Mutating a minibinder against a bacterial ferredoxin domain protein

The target was a bacterial 4Fe-4S ferredoxin iron-sulfur binding domain-containing protein.

Target sequence: MSKKRKLMKVYPIEDNCISCRYCEVACTMVHSETQDPIKACKLEGLLPRATVEVKGPVSLSLMCRHCKHPFCLDACISGAITQDESGKVILNEEKCVACWGCVLVCPFGAAHPHLERKHSFKCDICEGRGFPACVEACPNRALIYDFER

Starting binder sequence: QQRRRRRILKRFLKQMINSLEDLINSSSNPEIKSIYSSSKTEAEKLFKEIRYSSNISSTEQKFIILILK

The two are predicted to dock like this:
């Protein structure tokens, strides 16, 4: 079956998450010009694309799931959100017109508004890096990088 | 798992301390220098704490607060 090895994605394992938020720090850092966690936040004004959500004793890291049928693509009025042949959902920040439709419709809360930069942003599976920084930063195997089923 | 957790936190804190020193030295605003200096002092304290803490969860939370402000 040639379709078994399409897209590798990050999957959370909530039983293993210890809410340390290292994934948020790593995610912000690797998407920055400076490659430095404090300069990325303080000088570049970047925000994490992966975020830890806590409900009582349970926590997990949430990021874009690159859905097979993405609601964010359907809601996007400018064509900034597309889906490539592997199923990867791509947000072109330059085409975004800050309507926030994708933020409102994402069932995972994985699309975020950058109010200062006036565009949405989300996980891109660390495009160009080769391996997800959030997986590398997790100390307790609460994130895995694996093929879509 | 405890060793990997401490190693990652140490690496982040060391990078933060170096970056705060750069920010202090490059800023001309005394109020901003004071904020970065205070953050650097706290980061140095947290870096030392990693060695002796049996539960580093408190240290991690303080580290996250320093980054997010």

All structures and binding effects described here were computed, and none was measured in a laboratory.

The first mutant carried S19Q. Binder S19, in helix 1, hydrogen-bonded to target D36 and lay against target K39. Compared with the starting design, which served as the template, S19Q was predicted to reduce affinity greatly. No reliable bound arrangement emerged. Glutamine can also donate a hydrogen bond, but it may have been too long for a site that serine reached at close range.

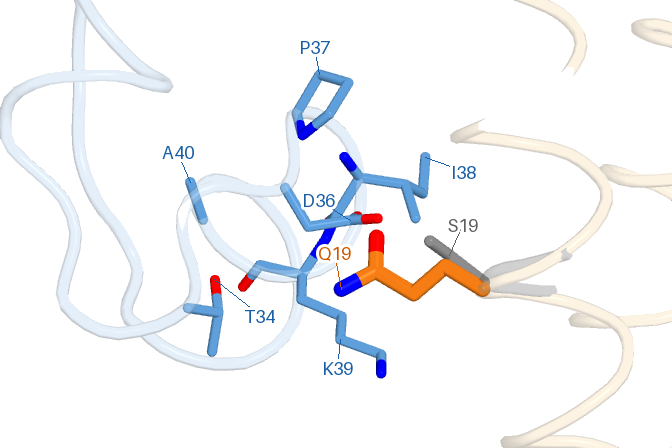
S19Q laid onto the template's pose near target D36, I38 and K39, with the old side chain gray, the new one orange and target residues blue. These views use one predicted model apiece and draw its polar contacts as dashes; some don't hold up in repeat predictions, and the text doesn't count them.

The second mutant combined Q1M, R4P, S19D and I64M. Besides the S19 contacts, these involved Q1, which grazed target P139 and N140, R4, which hydrogen-bonded to the backbone of target E136 and C138, and I64, which rested on target R21. Together they strongly disfavored binding in the model, and the binder's placement became uncertain. Proline cannot make arginine's hydrogen bonds, and aspartate could repel target D36, but neither effect was isolated.

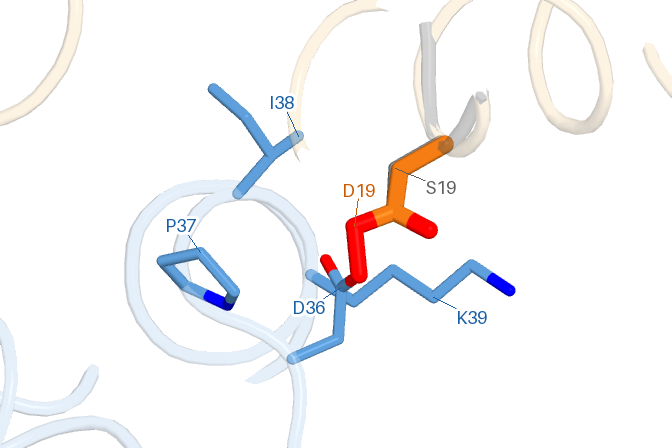
S19D beside target D36, P37, I38 and K39.

Next came L9M, L23I, I56N and I64F. Binder L9 and L23 packed against target Y22 and L43 respectively, I56 brushed target Y22, and I64 met target R21. Given these mutations, the model expected greatly diminished binding and offered no dependable complex. Several hydrophobic contacts changed shape or polarity at once, so the cause could not be assigned.

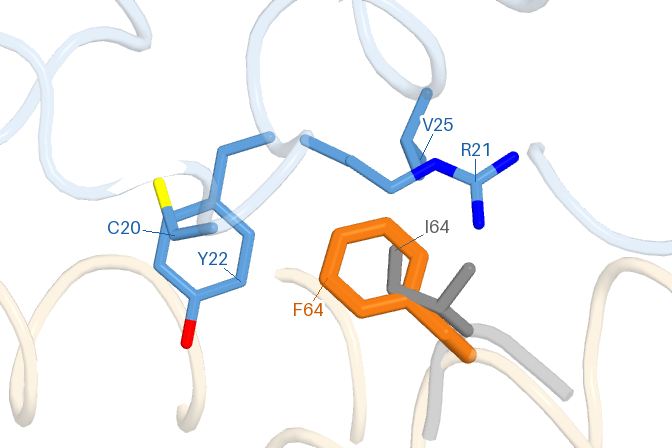
I64F near target C20, R21, Y22 and V25.

The fourth mutant contained Q1L, R5K, L9N and L20I. Binder R5 lay across target I18, Y22 and P139, and its backbone hydrogen-bonded to Y22. Binder L9 also met Y22, L20 touched target I38, and Q1 was peripheral. With these changes, predicted affinity fell sharply, and the binder found no settled position. Lysine keeps arginine's charge but lacks its flat end group, which may have mattered for packing, although the other mutations could equally have been responsible.

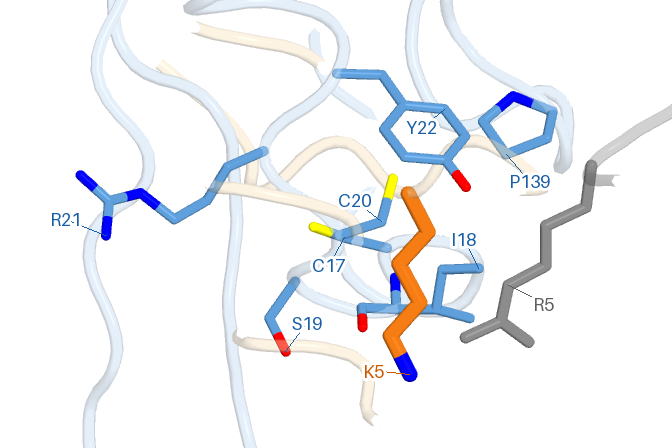
R5K laid onto the template's pose near target I18, Y22 and P139.

The fifth mutant carried I67L in helix 3, where isoleucine packed against target V25 and C41. I67L improved predicted binding, and this mutant became the template. Leucine kept both contacts and added target P37 and I38, while binder E60 gained a contact with target C20. Leucine branches one carbon farther from the backbone than isoleucine, which probably let the same volume reach more of this hydrophobic patch.

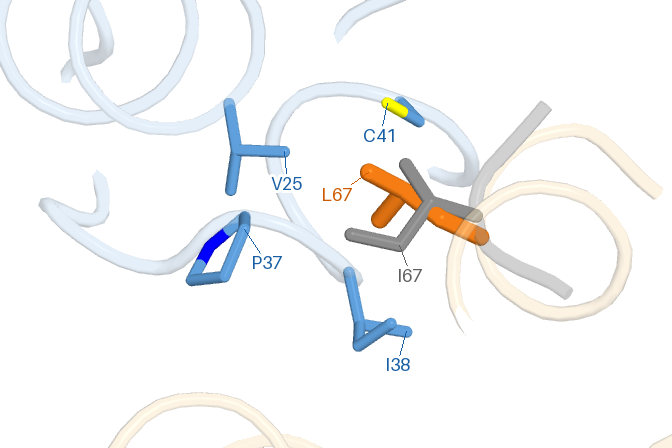
I67L among target V25, P37, I38 and C41.

M16F replaced a helix 1 methionine that rested on target I38. Relative to the new template, it was predicted to lower affinity greatly. No trustworthy complex remained to inspect, but a rigid ring may have fitted poorly where a slender, flexible chain had adapted to the target.

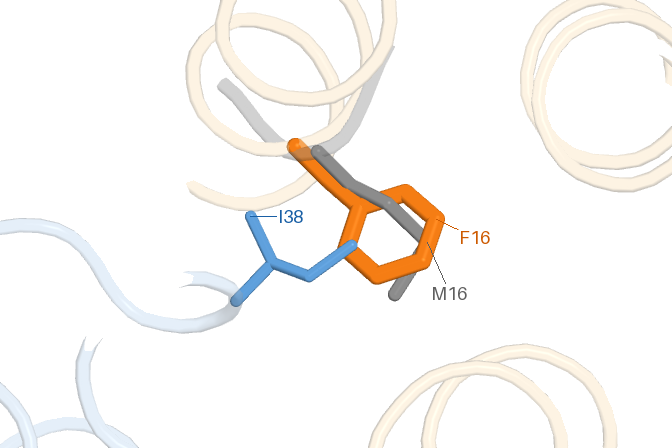
M16F next to target I38.

L23F altered the leucine farther along helix 1 that packed against target L43. This mutation strongly disfavored binding in the model, leaving the binder's position unresolved. Both residues are hydrophobic, so side-chain shape was the likelier problem.

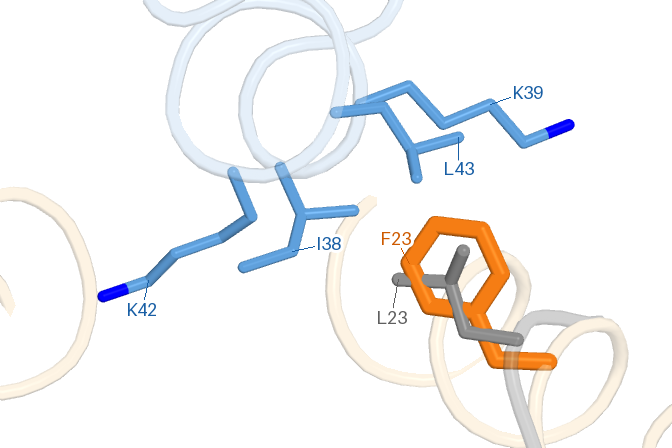
L23F near target I38, K39, K42 and L43.

The eighth mutant combined R4K, Q15N, M16L and Y36L. Binder R4 bonded to the backbone of target E136 and C138, Q15 and M16 met target P37 and I38 respectively, and Y36 in helix 2 grazed target K42. Given this set, the model expected much poorer binding and could not place the binder with confidence. Each replacement was shorter than the original, so lost reach was plausible, though no single position could be blamed.

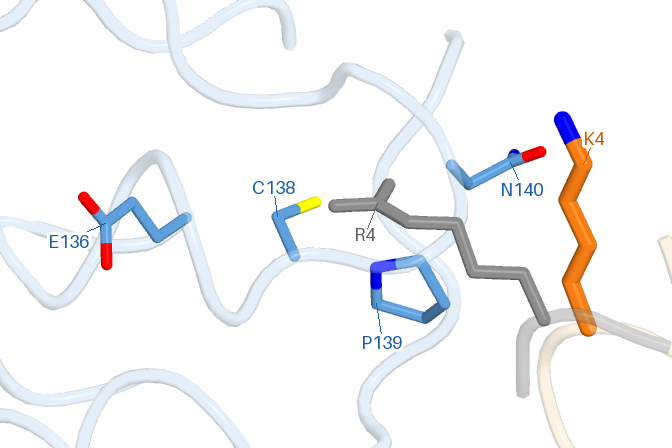
R4K near target E136, C138, P139 and N140.

I64V removed one carbon from the helix 3 residue lying against target R21. The binder's predicted affinity fell steeply. Valine still touched R21, so the contacts did not explain the size of the loss.

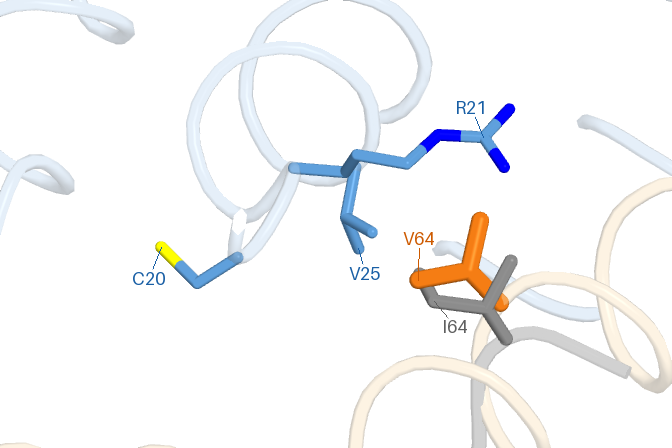
I64V beside target C20, R21 and V25.

Y36D changed the binder tyrosine that only skimmed target K42. It greatly weakened predicted binding, and no credible bound arrangement was found. So light a contact hardly accounted for this. Aspartate is a poor helix former and lacks tyrosine's packing surface, so the damage may have been to the binder's own fold.

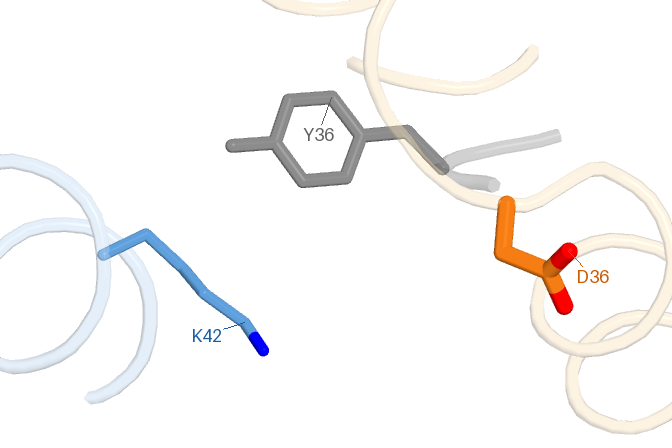
Y36D laid onto the template's pose near target K42.

The eleventh mutant carried R6K, F12L, M16L and L67I. Binder R6 had no persistent target contact, F12 packed against target Y22 and V25, M16 met target I38, and L67 covered target V25, P37, I38 and C41. Compared with the template, the combination was predicted to reduce affinity greatly. Binder L16 still touched I38, but L12 lost V25, and I67 lost P37 and I38 while gaining a backbone hydrogen bond to target K42. The hydrogen bonds of binder R4 and R5 also disappeared. Reversing I67L probably contributed, since that position had already been tested alone, but it need not explain the whole loss.

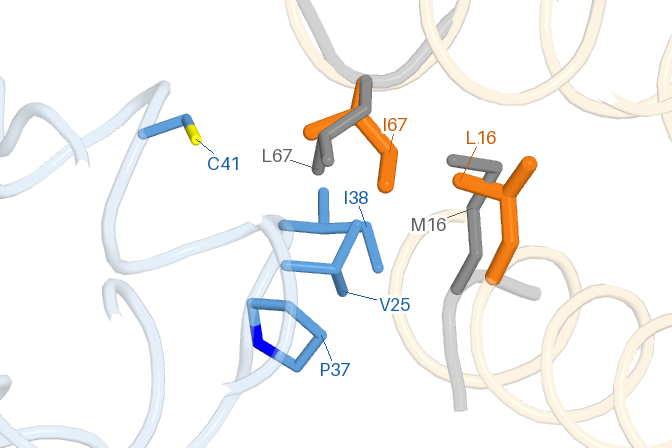
L67I and M16L near target V25, P37, I38 and C41.

I8V shortened a helix 1 residue that packed against target Y22. It disfavored binding in the model, though less severely than I64V had. Valine kept the contact, and may simply have covered less of the aromatic ring.

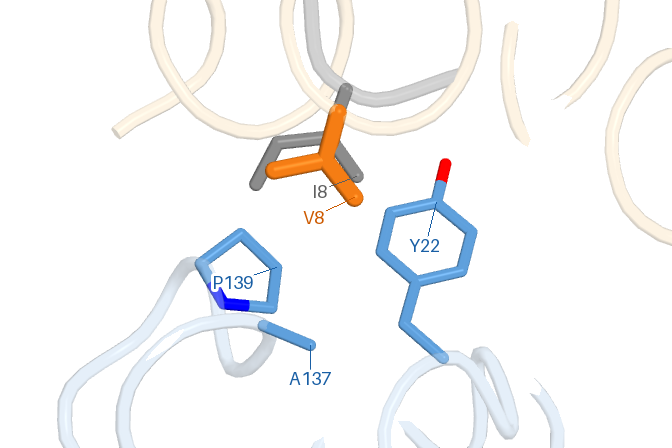
I8V near target Y22, A137 and P139.

The thirteenth mutant contained L9I, F12L, Q15L and L66Y. Binder L9 and F12 shared target Y22, F12 also reached target V25, Q15 rested on target P37, and L66 brushed target K42. Given these mutations, the model expected greatly diminished binding and gave no reliable complex. F12L had now appeared in two unfavorable mutants, which suggested a need for the ring without isolating it.

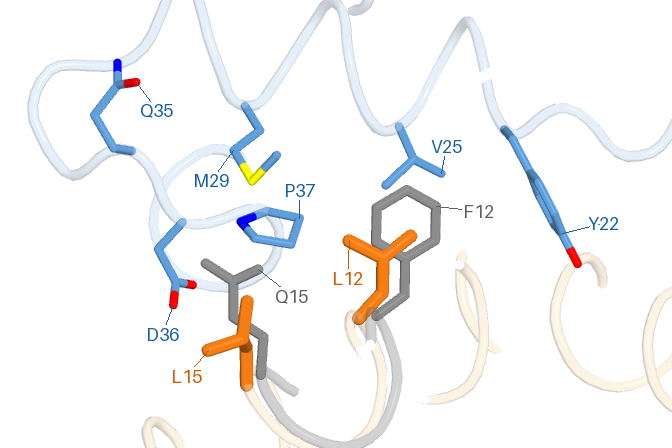
F12L and Q15L laid onto the template's pose near target Y22, V25 and P37.

K69W changed the binder's last residue, whose backbone hydrogen-bonded to target K42. Predicted affinity dropped sharply, and the binder's location became uncertain. Tryptophan has the same backbone groups, so the contact alone did not explain the result. Its bulk or the loss of charge may have disturbed the end of the chain.

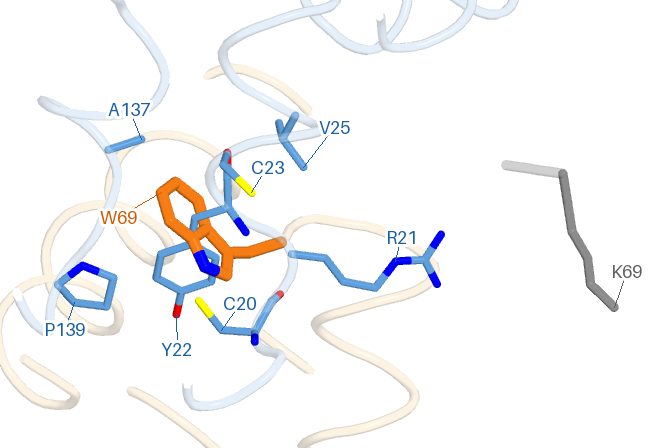
K69W laid onto the template's pose, with target R21, Y22, V25 and P139 among the residues drawn.

F12Y added a hydroxyl to the ring that packed against target Y22 and V25. It improved predicted binding, and this mutant, which retained I67L, became the template. Tyrosine kept both contacts and reached target P37, while binder Q15 gained target I38. Binder R5 and L9 ceased packing on target Y22, and binder F63 left target V25. No new hydrogen bond appeared, so the benefit probably came from a longer aromatic side chain and a small resettling of the interface.

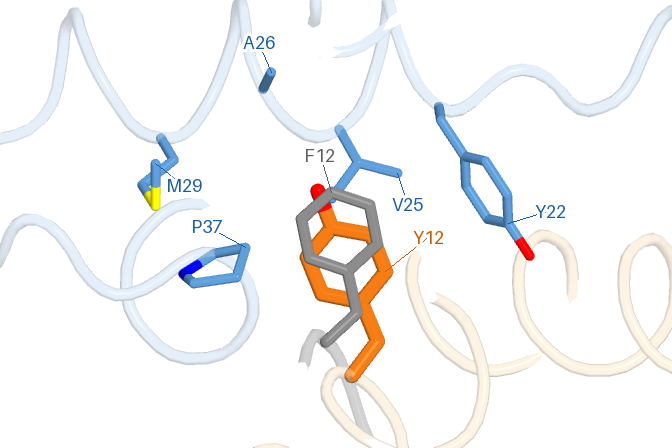
F12Y among target Y22, V25, A26, M29 and P37.

The sixteenth mutant combined R6Y, L9T, E44K and L68R. Binder R6 and E44 had no lasting target contacts, while L9 and L68 only grazed target Y22 and R21 respectively. Compared with the template, the set was predicted to enhance affinity, and it was retained. Binder T9 hydrogen-bonded to target Y22, and R68 formed a salt bridge with target E24 despite lying near the positively charged R21. Binder Y6 and K44 made no steady contacts. Elsewhere, binder F63 gained packing on target Y22, E60 lost its hydrogen bond to that residue, and Q15 lost target I38. Turning two marginal contacts into polar pairings was a plausible source of the gain, but no mutation could be credited individually.

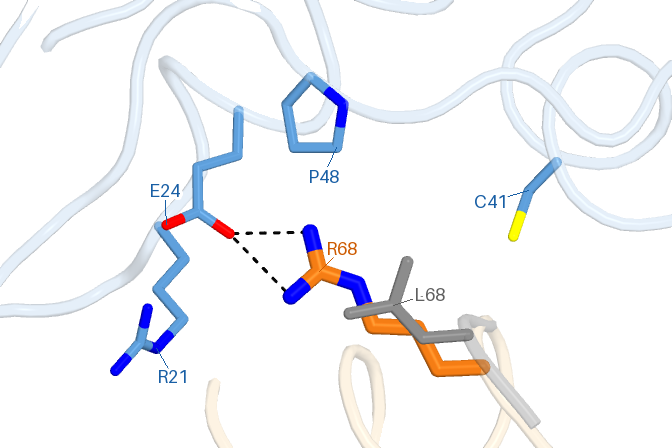
L68R near target R21, E24, C41 and P48.

This mutant was the best overall. It carried R6Y, L9T, F12Y, E44K, I67L and L68R, had a confidently modelled interface, and was predicted to bind far better than the starting design.

Final binder sequence: QQRRRYRITKRYLKQMINSLEDLINSSSNPEIKSIYSSSKTEAKKLFKEIRYSSNISSTEQKFIILLRK

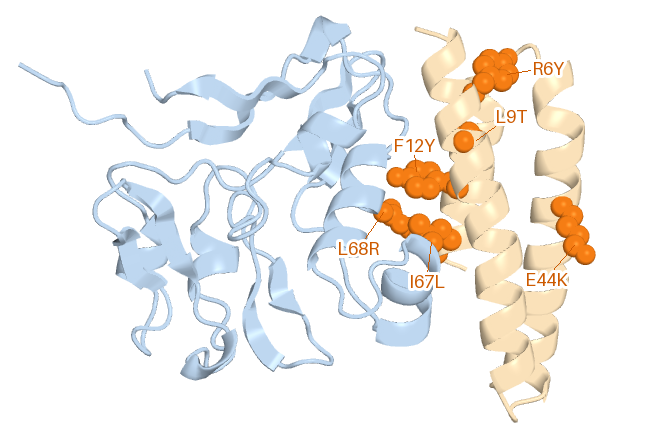
The final complex, with the target pale blue, the binder pale orange and side chains that differ from the start shown as orange spheres.

The predictions favored a binder whose first and third helices closely cover target Y22, V25, P37, I38 and C41. The clearest preferences were for tyrosine at binder position 12 and leucine at 67. Isoleucine was preferred to valine at binder positions 8 and 64, against target Y22 and R21, and methionine at 16 and leucine at 23 were preferred to phenylalanine, against target I38 and L43.

Around this core, the model favored a small hydrogen-bonding serine at binder position 19, facing target D36. The best design also had threonine at 9 bonding to target Y22, arginine at 68 pairing with target E24, and arginines at 4 and 5 against target P139, although these positions were only varied in combination. The predictions argued against shortening the packing residues, putting phenylalanine in place of the aliphatic contacts, and treating lightly engaged positions as free to change, since aspartate at binder 36 and tryptophan at 69 were each strongly disfavored.